Student: A leucine on one strand sits at the heart of this site on the ATP synthase epsilon chain from Actinomycetota. The binder is a nanobody.

The target sequence: MAELNVEIVAVDRNIWSGTAKFLFTRTTVGEIGILPRHIPLVAQLVDDAMVRVEREGEKDLRIAVDGGFLSVTEEGVSILAESAEFESEIDEAAAKQDSESDDPRIAARGRARLRAVGAID

The starting nanobody: QVQLQESGGGLEQPGGSLRLSCATSGVGGWILSMGWYRQAPGKQRELVATFILFRGPKYADFVEGRFTISRDNAKNTVYLQMNGLRPEDTAVYYCHAFVYYYTSFKREEYWGQGTQVTVSS

This is the structural model for those sequences.
Amino acid sequence: MAELNVEIVAVDRNIWSGTAKFLFTRTTVGEIGILPRHIPLVAQLVDDAMVRVEREGEKDLRIAVDGGFLSVTEEGVSILAESAEFESEIDEAAAKQDSESDDPRIAARGRARLRAVGAID
Amino acid sequence: QVQLQESGGGLEQPGGSLRLSCATSGVGGWILSMGWYRQAPGKQRELVATFILFRGPKYADFVEGRFTISRDNAKNTVYLQMNGLRPEDTAVYYCHAFVYYYTSFKREEYWGQGTQVTVSS
């Protein structure tokens, strides 16, 4: 089966590298799903983005992303994020509290984390 | 190929001002950071000021509010406004950039040729 190379990076480090059969996320112009050989594009992720990486024979990887850009090329998908948090790292109670914050940036981060753990859509 | 072109150096009196410019060309990736380092004779190169993606400007402590970094995105140019110059500011000032290439999944570091700043004692 064809696979997609995926790189998730921060300014100063790599967060995750691997292969996937499918990547899903939400950009400022809509939801997008990336399969192998997807046409090239560059997009900005929404403030409360969750990235889902579907892998062959493994559990889906779900990642809350704080600020970011997405690029699709012939080489694969790159996601550049200010920070990222994997589903397994997320404290759901803290994320729920954050999602109710009056600060829009904290609230967006809370929603991204809730999406990553599956508590909201 | 990425090129960093500095200008604006020269000779100045203590308390004077200079404005350094760094123009970029040939960038085919995401600029992760861009700014200025300096190197006095016999000393190590040290950060002066830089823009960091998502975080904005960062200044070395010795700047003490005297220098201001700014960007003109339309001209792909970064500036360093240097006020209150001191003899200790005498150095070669280098433009520096980190770029992430989503076509190769690599970070690359670039340096300009340097511009001499001399503050008379």

How do they meet?

Tutor: The structures and binding outcomes here are all computed, not measured. Numbering runs sequentially along each chain, without an antibody scheme. That leucine, target L80, meets the binder's W30 and L32 in CDR1 and L53 and F54 in CDR2. CDR3 adds Y100, Y102, F105 and R107. Each variant is built on and compared with the baseline, the best design so far.

Student: How does L to G at position 53 look for binding?

Tutor: Poor; predicted binding deteriorates sharply. Binder L53 rests against target L80, and with glycine the nanobody cannot be placed reliably. Glycine removes the hydrophobic side chain and may also loosen CDR2.

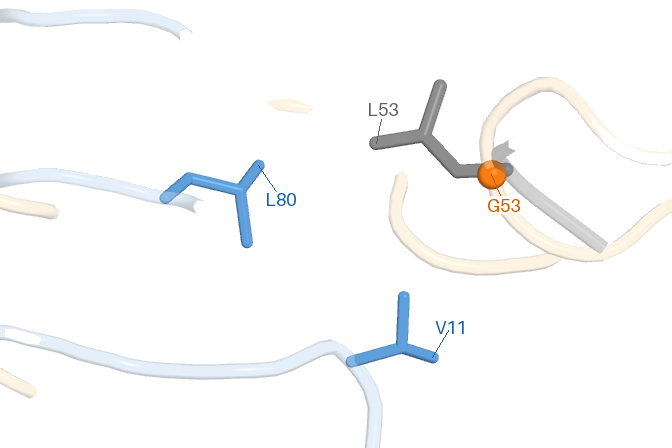
L to G at position 53 overlaid on the earlier pose, with the old side chain gray, the new residue orange, and target V11 and L80 blue. In every panel, a dashed line is a polar contact in that particular model; the text follows the consensus of the predictions, so the two can differ.

Student: Does binding get worse or better with T to P at position 103?

Tutor: Much worse, the prediction says. T103 in CDR3 only grazes target T73 and E75, yet proline leaves no dependable binding arrangement. Its ring restricts the backbone, which may distort the loop.

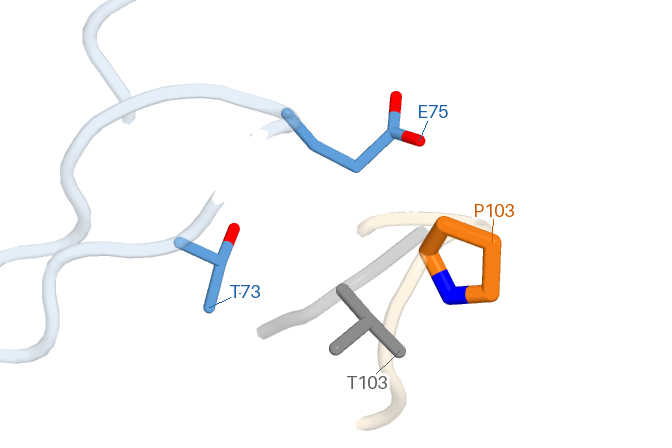
T to P at position 103, with target T73 and E75.

Student: Briefly: S to R at position 33 and binding?

Tutor: It improves predicted binding, and R33 enters the baseline. Serine at this CDR1 position has no lasting target contact, whereas the long, positive arginine forms a salt bridge with target D12. That pairing probably explains the gain.

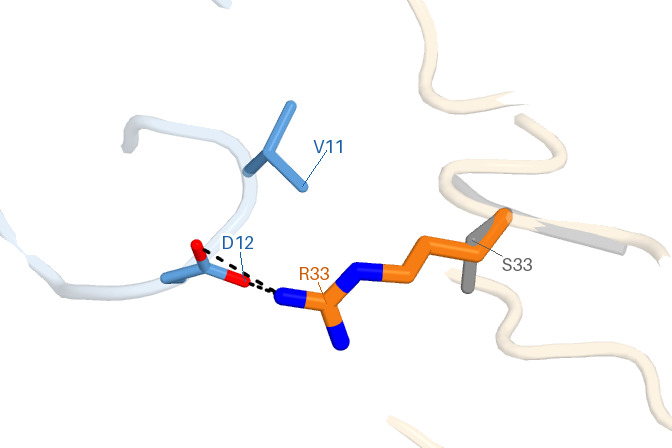
S to R at position 33, with target V11 and D12.

Student: Where does Y to N at position 102 land relative to the baseline?

Tutor: Far below it in predicted binding. The CDR3 tyrosine lies against target S71 and T73, while asparagine only hydrogen-bonds to S71. Binder W30 also trades target F69, L70 and S78 for V42. A new salt bridge from binder R55 to target E82 apparently cannot replace the lost packing.

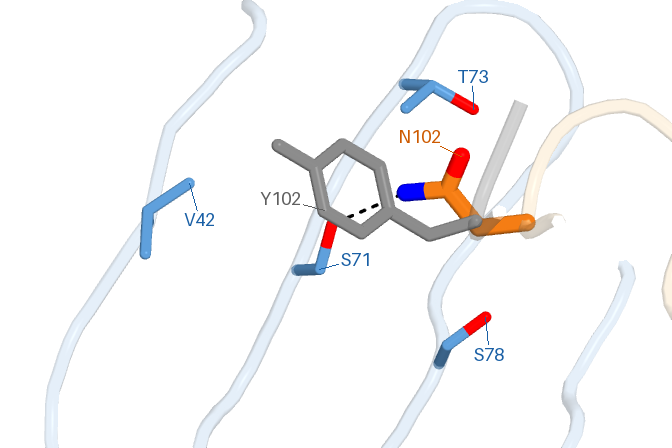
Y to N at position 102, with target V42, S71, T73 and S78.

Student: Does the variant with W to S at position 30 lose affinity?

Tutor: Yes, a large loss is predicted. The tryptophan spreads across target F69, L70, S71, S78 and L80. With serine no convincing complex emerges, presumably because a small polar group cannot cover that patch.

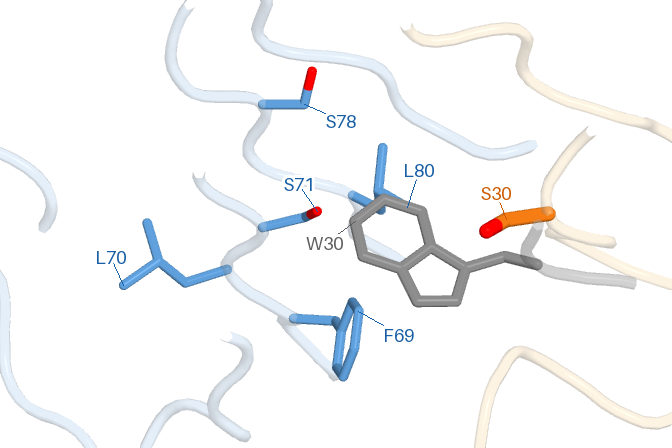
W to S at position 30, with target F69, L70, S71, S78 and L80.

Student: How does F to M at position 54 look?

Tutor: Poor; modelled binding falls steeply. The ring fits against target G68, F69, L80, A81 and E82, and with methionine the nanobody's placement becomes uncertain. Methionine is hydrophobic too, so the ring's flat, rigid shape seems to matter.

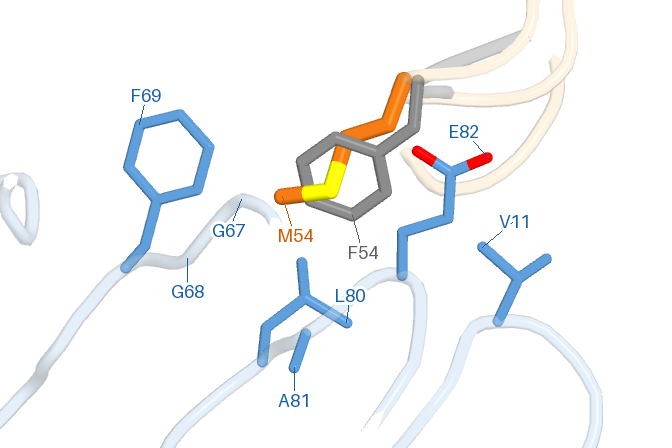
F to M at position 54, with target G68, F69, L80, A81 and E82.

Student: Is binding worse or better with Y to F at position 100?

Tutor: Far worse, by prediction. Binder Y100 contacts target V9 and S78 and hydrogen-bonds to the latter. Phenylalanine lacks only the hydroxyl, yet yields no trustworthy complex, suggesting that this hydrogen bond helps anchor CDR3.

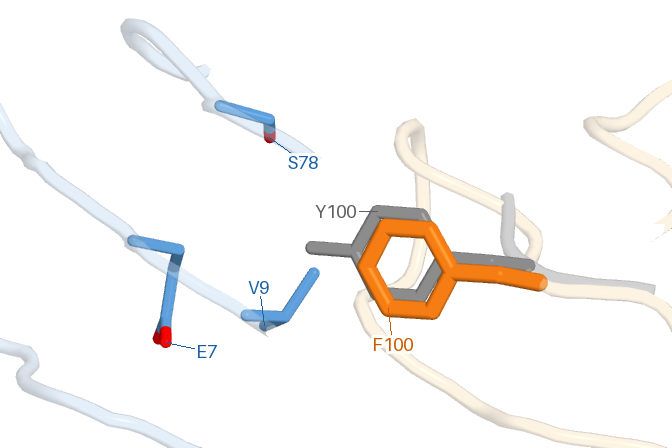
Y to F at position 100, with target E7, V9 and S78.

Student: Briefly: R to F at position 55?

Tutor: It greatly impairs predicted binding. R55 in CDR2 merely brushes target E82, but phenylalanine leaves the docking unresolved. So light a contact explains little, though a positive charge near that glutamate may help.

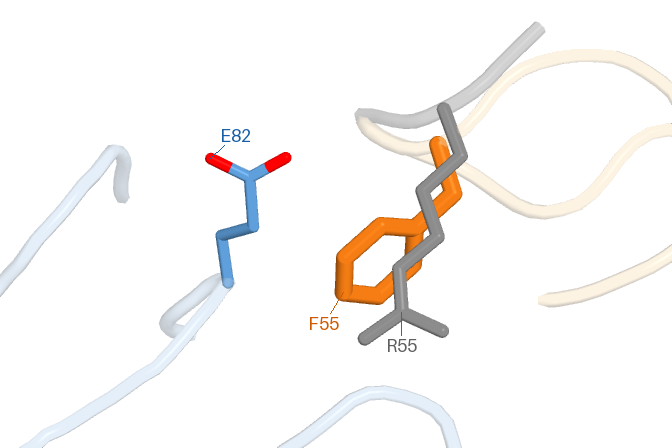
R to F at position 55, with target E82.

Student: Where does F to N at position 54 land?

Tutor: Far below the baseline in the predictions. The ring's contacts around target F69 and L80 give way to no settled fit. Asparagine is small and polar, and taken with methionine, it suggests this surface prefers an aromatic ring.

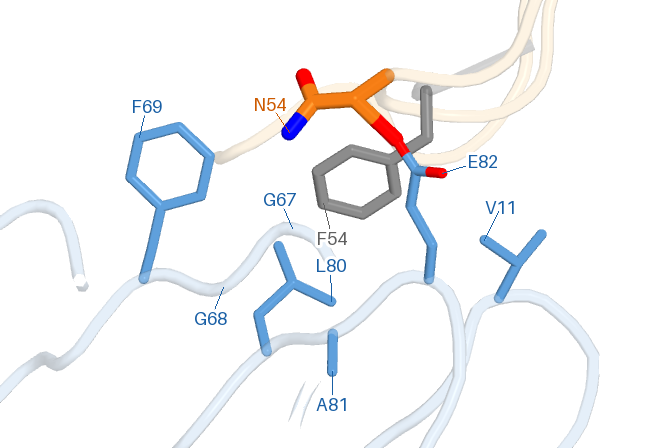
F to N at position 54, with target G68, F69, L80, A81 and E82.

Student: Does Y to F at position 102 cost affinity?

Tutor: Yes, predicted affinity drops greatly. The ring keeps target S71 but exchanges T73 for S78. Binder W30 loses target L70, S71 and S78 while gaining V42, and binder R55 forms a salt bridge with target E82. The hydroxyl may help position the ring, although no hydrogen bond from it is evident.

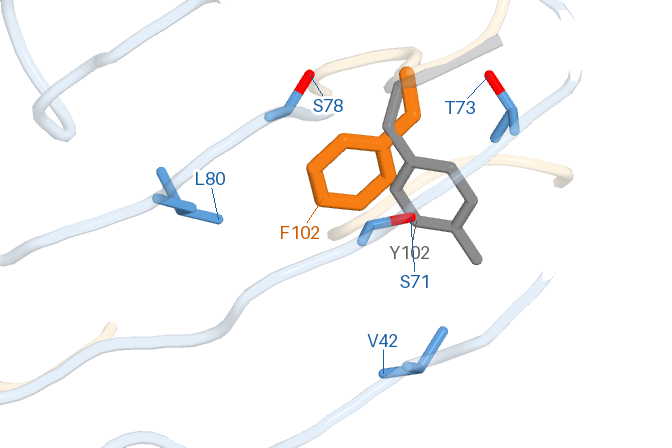
Y to F at position 102, with target S71, T73 and S78.

Student: How does E to D at position 109 look for binding?

Tutor: Promising: computed binding improves, and D109 joins R33 in the baseline. The change shortens a CDR3 side chain while keeping its charge. Neither residue consistently touches the target, so contacts do not explain the gain.

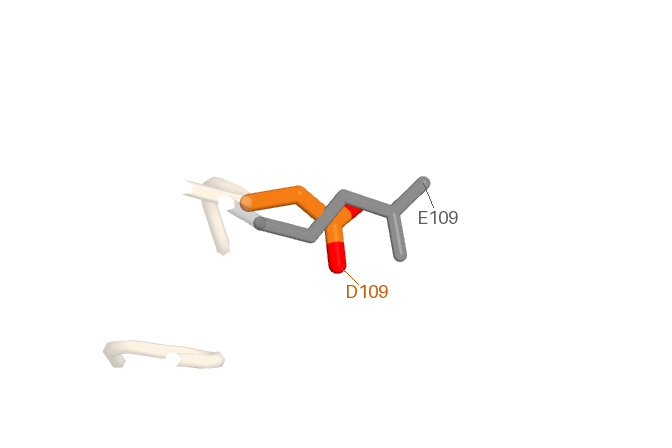
E to D at position 109, with no target residue close enough to draw.

Student: On this baseline, is Y to N at position 102 worse or better?

Tutor: Again far worse, as modelled. Packing against target S71 and T73 gives way to a hydrogen bond with S71, and binder W30 loses target L70 and S78. The tyrosine may help hold that tryptophan in place.

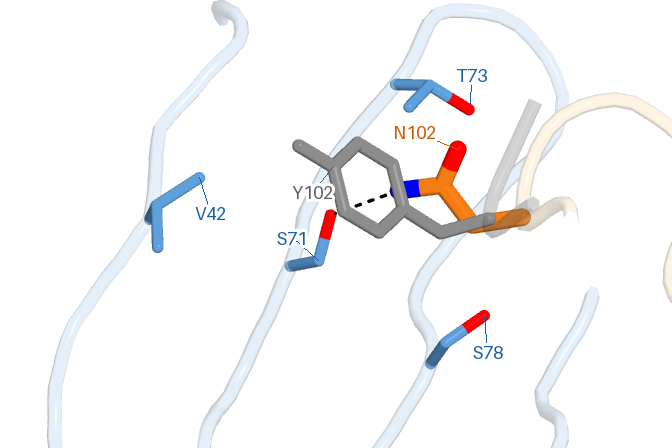
Y to N at position 102, with target V42, S71, T73 and S78.

Student: Briefly: S to V at position 104 and binding?

Tutor: Essentially no predicted effect, so the baseline keeps serine. Neither the polar nor the hydrophobic side chain engages the target steadily from this CDR3 position.

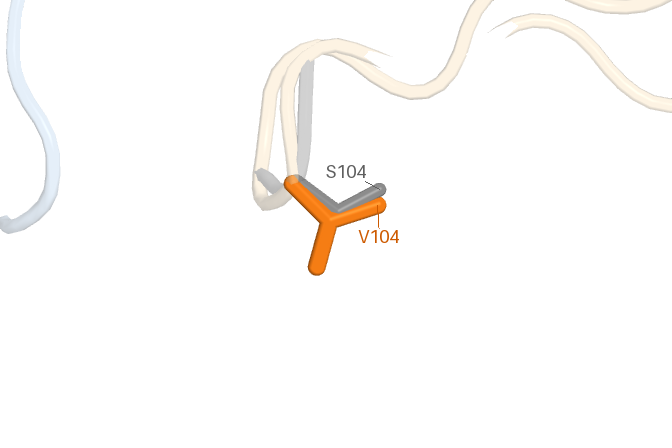
S to V at position 104, with no target residue in drawing range.

Student: Where does I to M at position 52 land?

Tutor: Below the baseline in predicted binding. I52 in CDR2 skims target V11, while methionine makes no persistent contact. The branched isoleucine may also brace the loop carrying binder L53 and F54.

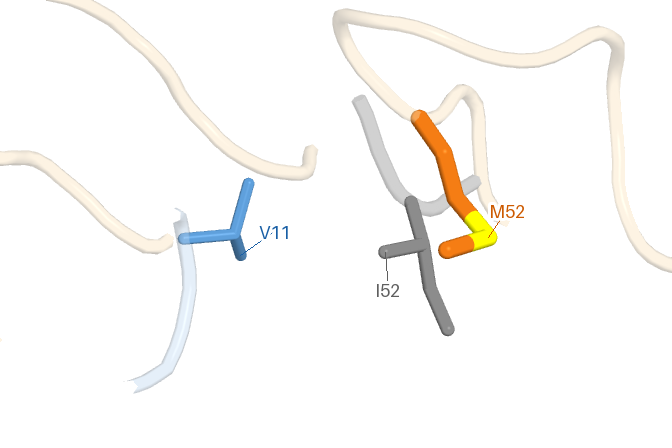
I to M at position 52, with target V11.

Student: Does the variant with Y to L at position 100 lose affinity?

Tutor: Yes, a heavy loss is expected. Leucine still meets target V9 but cannot hydrogen-bond to S78, and binder R33 loses its bridge to target D12. Binder F54 gains target G67, binder T103 gains target E75, and binder F105 moves from target E75 to S78, apparently without compensating.

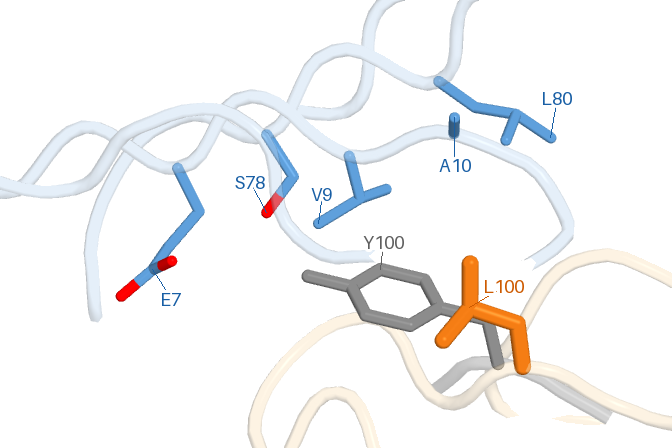
Y to L at position 100, with target E7, V9, A10, S78 and L80.

Student: How does Y to H at position 101 look?

Tutor: Promising: predicted binding improves, and H101 is carried forward. Neither residue holds a steady target contact, but binder F54 now reaches target G67, binder Y102 target V42, and binder F105 target G76. The smaller ring may act indirectly, letting CDR3 settle more snugly.

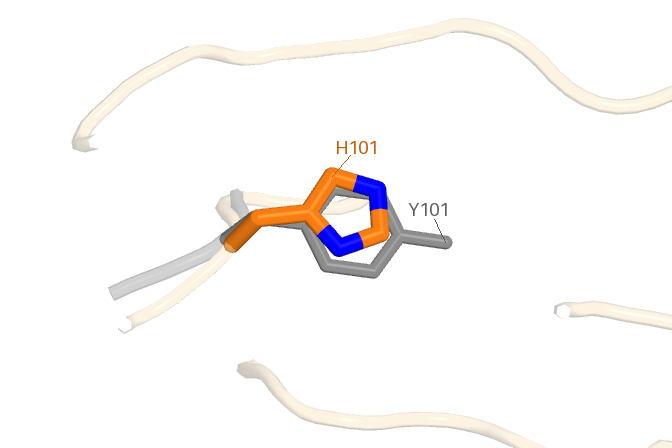
Y to H at position 101, with no target residue near enough to draw.

Student: Does binding get worse or better with Y to I at position 100?

Tutor: Much worse, in the prediction. Isoleucine retains target V9 but loses S78, hydrogen bond included. Binder R55 gains a salt bridge to target E82, but binder R33 parts from target D12, binder W30 from target L70, and binder Y102 from target V42. Hydrophobic contact alone again seems insufficient.

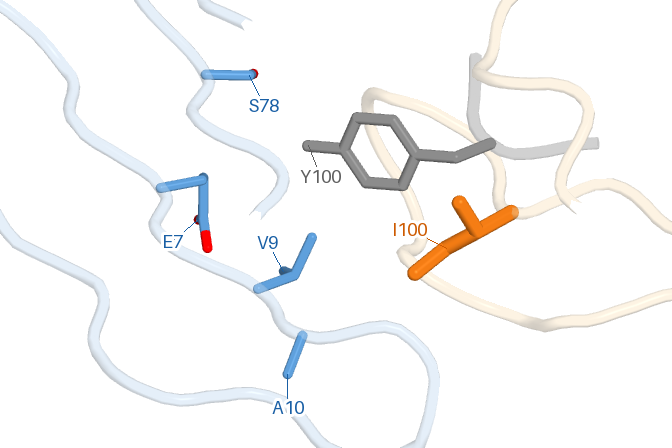
Y to I at position 100, with target E7, V9, A10 and S78.

Student: Briefly: V to I at position 99?

Tutor: No appreciable effect on computed binding, so valine stays. Neither residue at this CDR3 position keeps contact with the target, and the extra carbon appears tolerated.

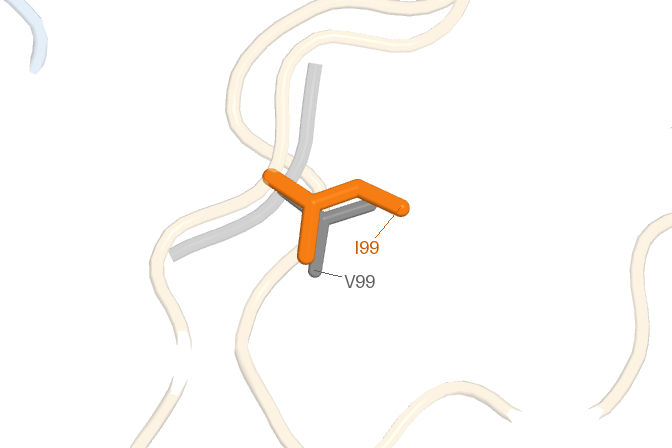
V to I at position 99, with no target residue in drawing range.

Student: Which design comes out best overall?

Tutor: The one combining S to R at position 33, Y to H at position 101 and E to D at position 109. It is predicted to bind far better than the start, with moderate confidence in its modelled interface.

Its sequence: QVQLQESGGGLEQPGGSLRLSCATSGVGGWILRMGWYRQAPGKQRELVATFILFRGPKYADFVEGRFTISRDNAKNTVYLQMNGLRPEDTAVYYCHAFVYHYTSFKREDYWGQGTQVTVSS

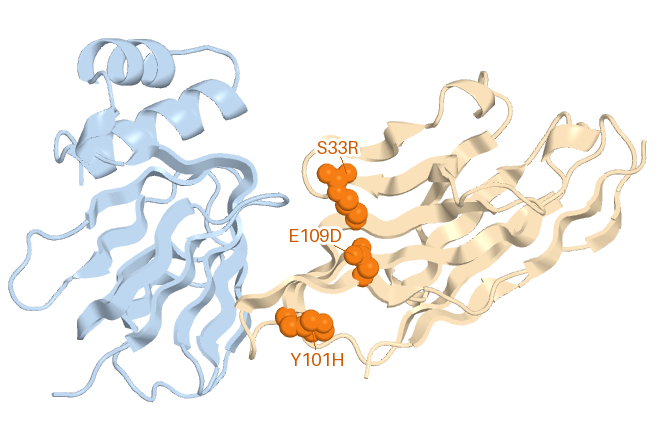
The whole final complex, with the target pale blue, the binder pale orange, and binder R33, H101 and D109 as orange spheres.

Student: What does this target want from a binder?

Tutor: The predictions favor broad aromatic and hydrophobic cover over its strands. Binder W30 and F54 supply rings around target F69 and L80, supported by leucines at binder positions 32 and 53. Positions 100 and 102 favor tyrosine specifically, the first hydrogen-bonding to target S78 and the second lying over target V42, S71 and T73.

At the target's loop, they favor polar partners. Binder R33 pairs with target D12, while binder R107 hydrogen-bonds to target N14 and the backbone of A10, V11 and R13. Elsewhere, binder F105 covers target E7, E75 and G76. Binder L32, F105 and R107 are never varied, so their importance rests on contacts alone.

Away from direct contact, the predictions favor histidine at binder position 101 and aspartate at 109. They argue against shrinking positions 30 or 53, removing the ring at 54, or replacing either interface tyrosine, even with phenylalanine. They also disfavor methionine at 52, phenylalanine at 55 and proline at 103, so a light contact does not make a position safe to change.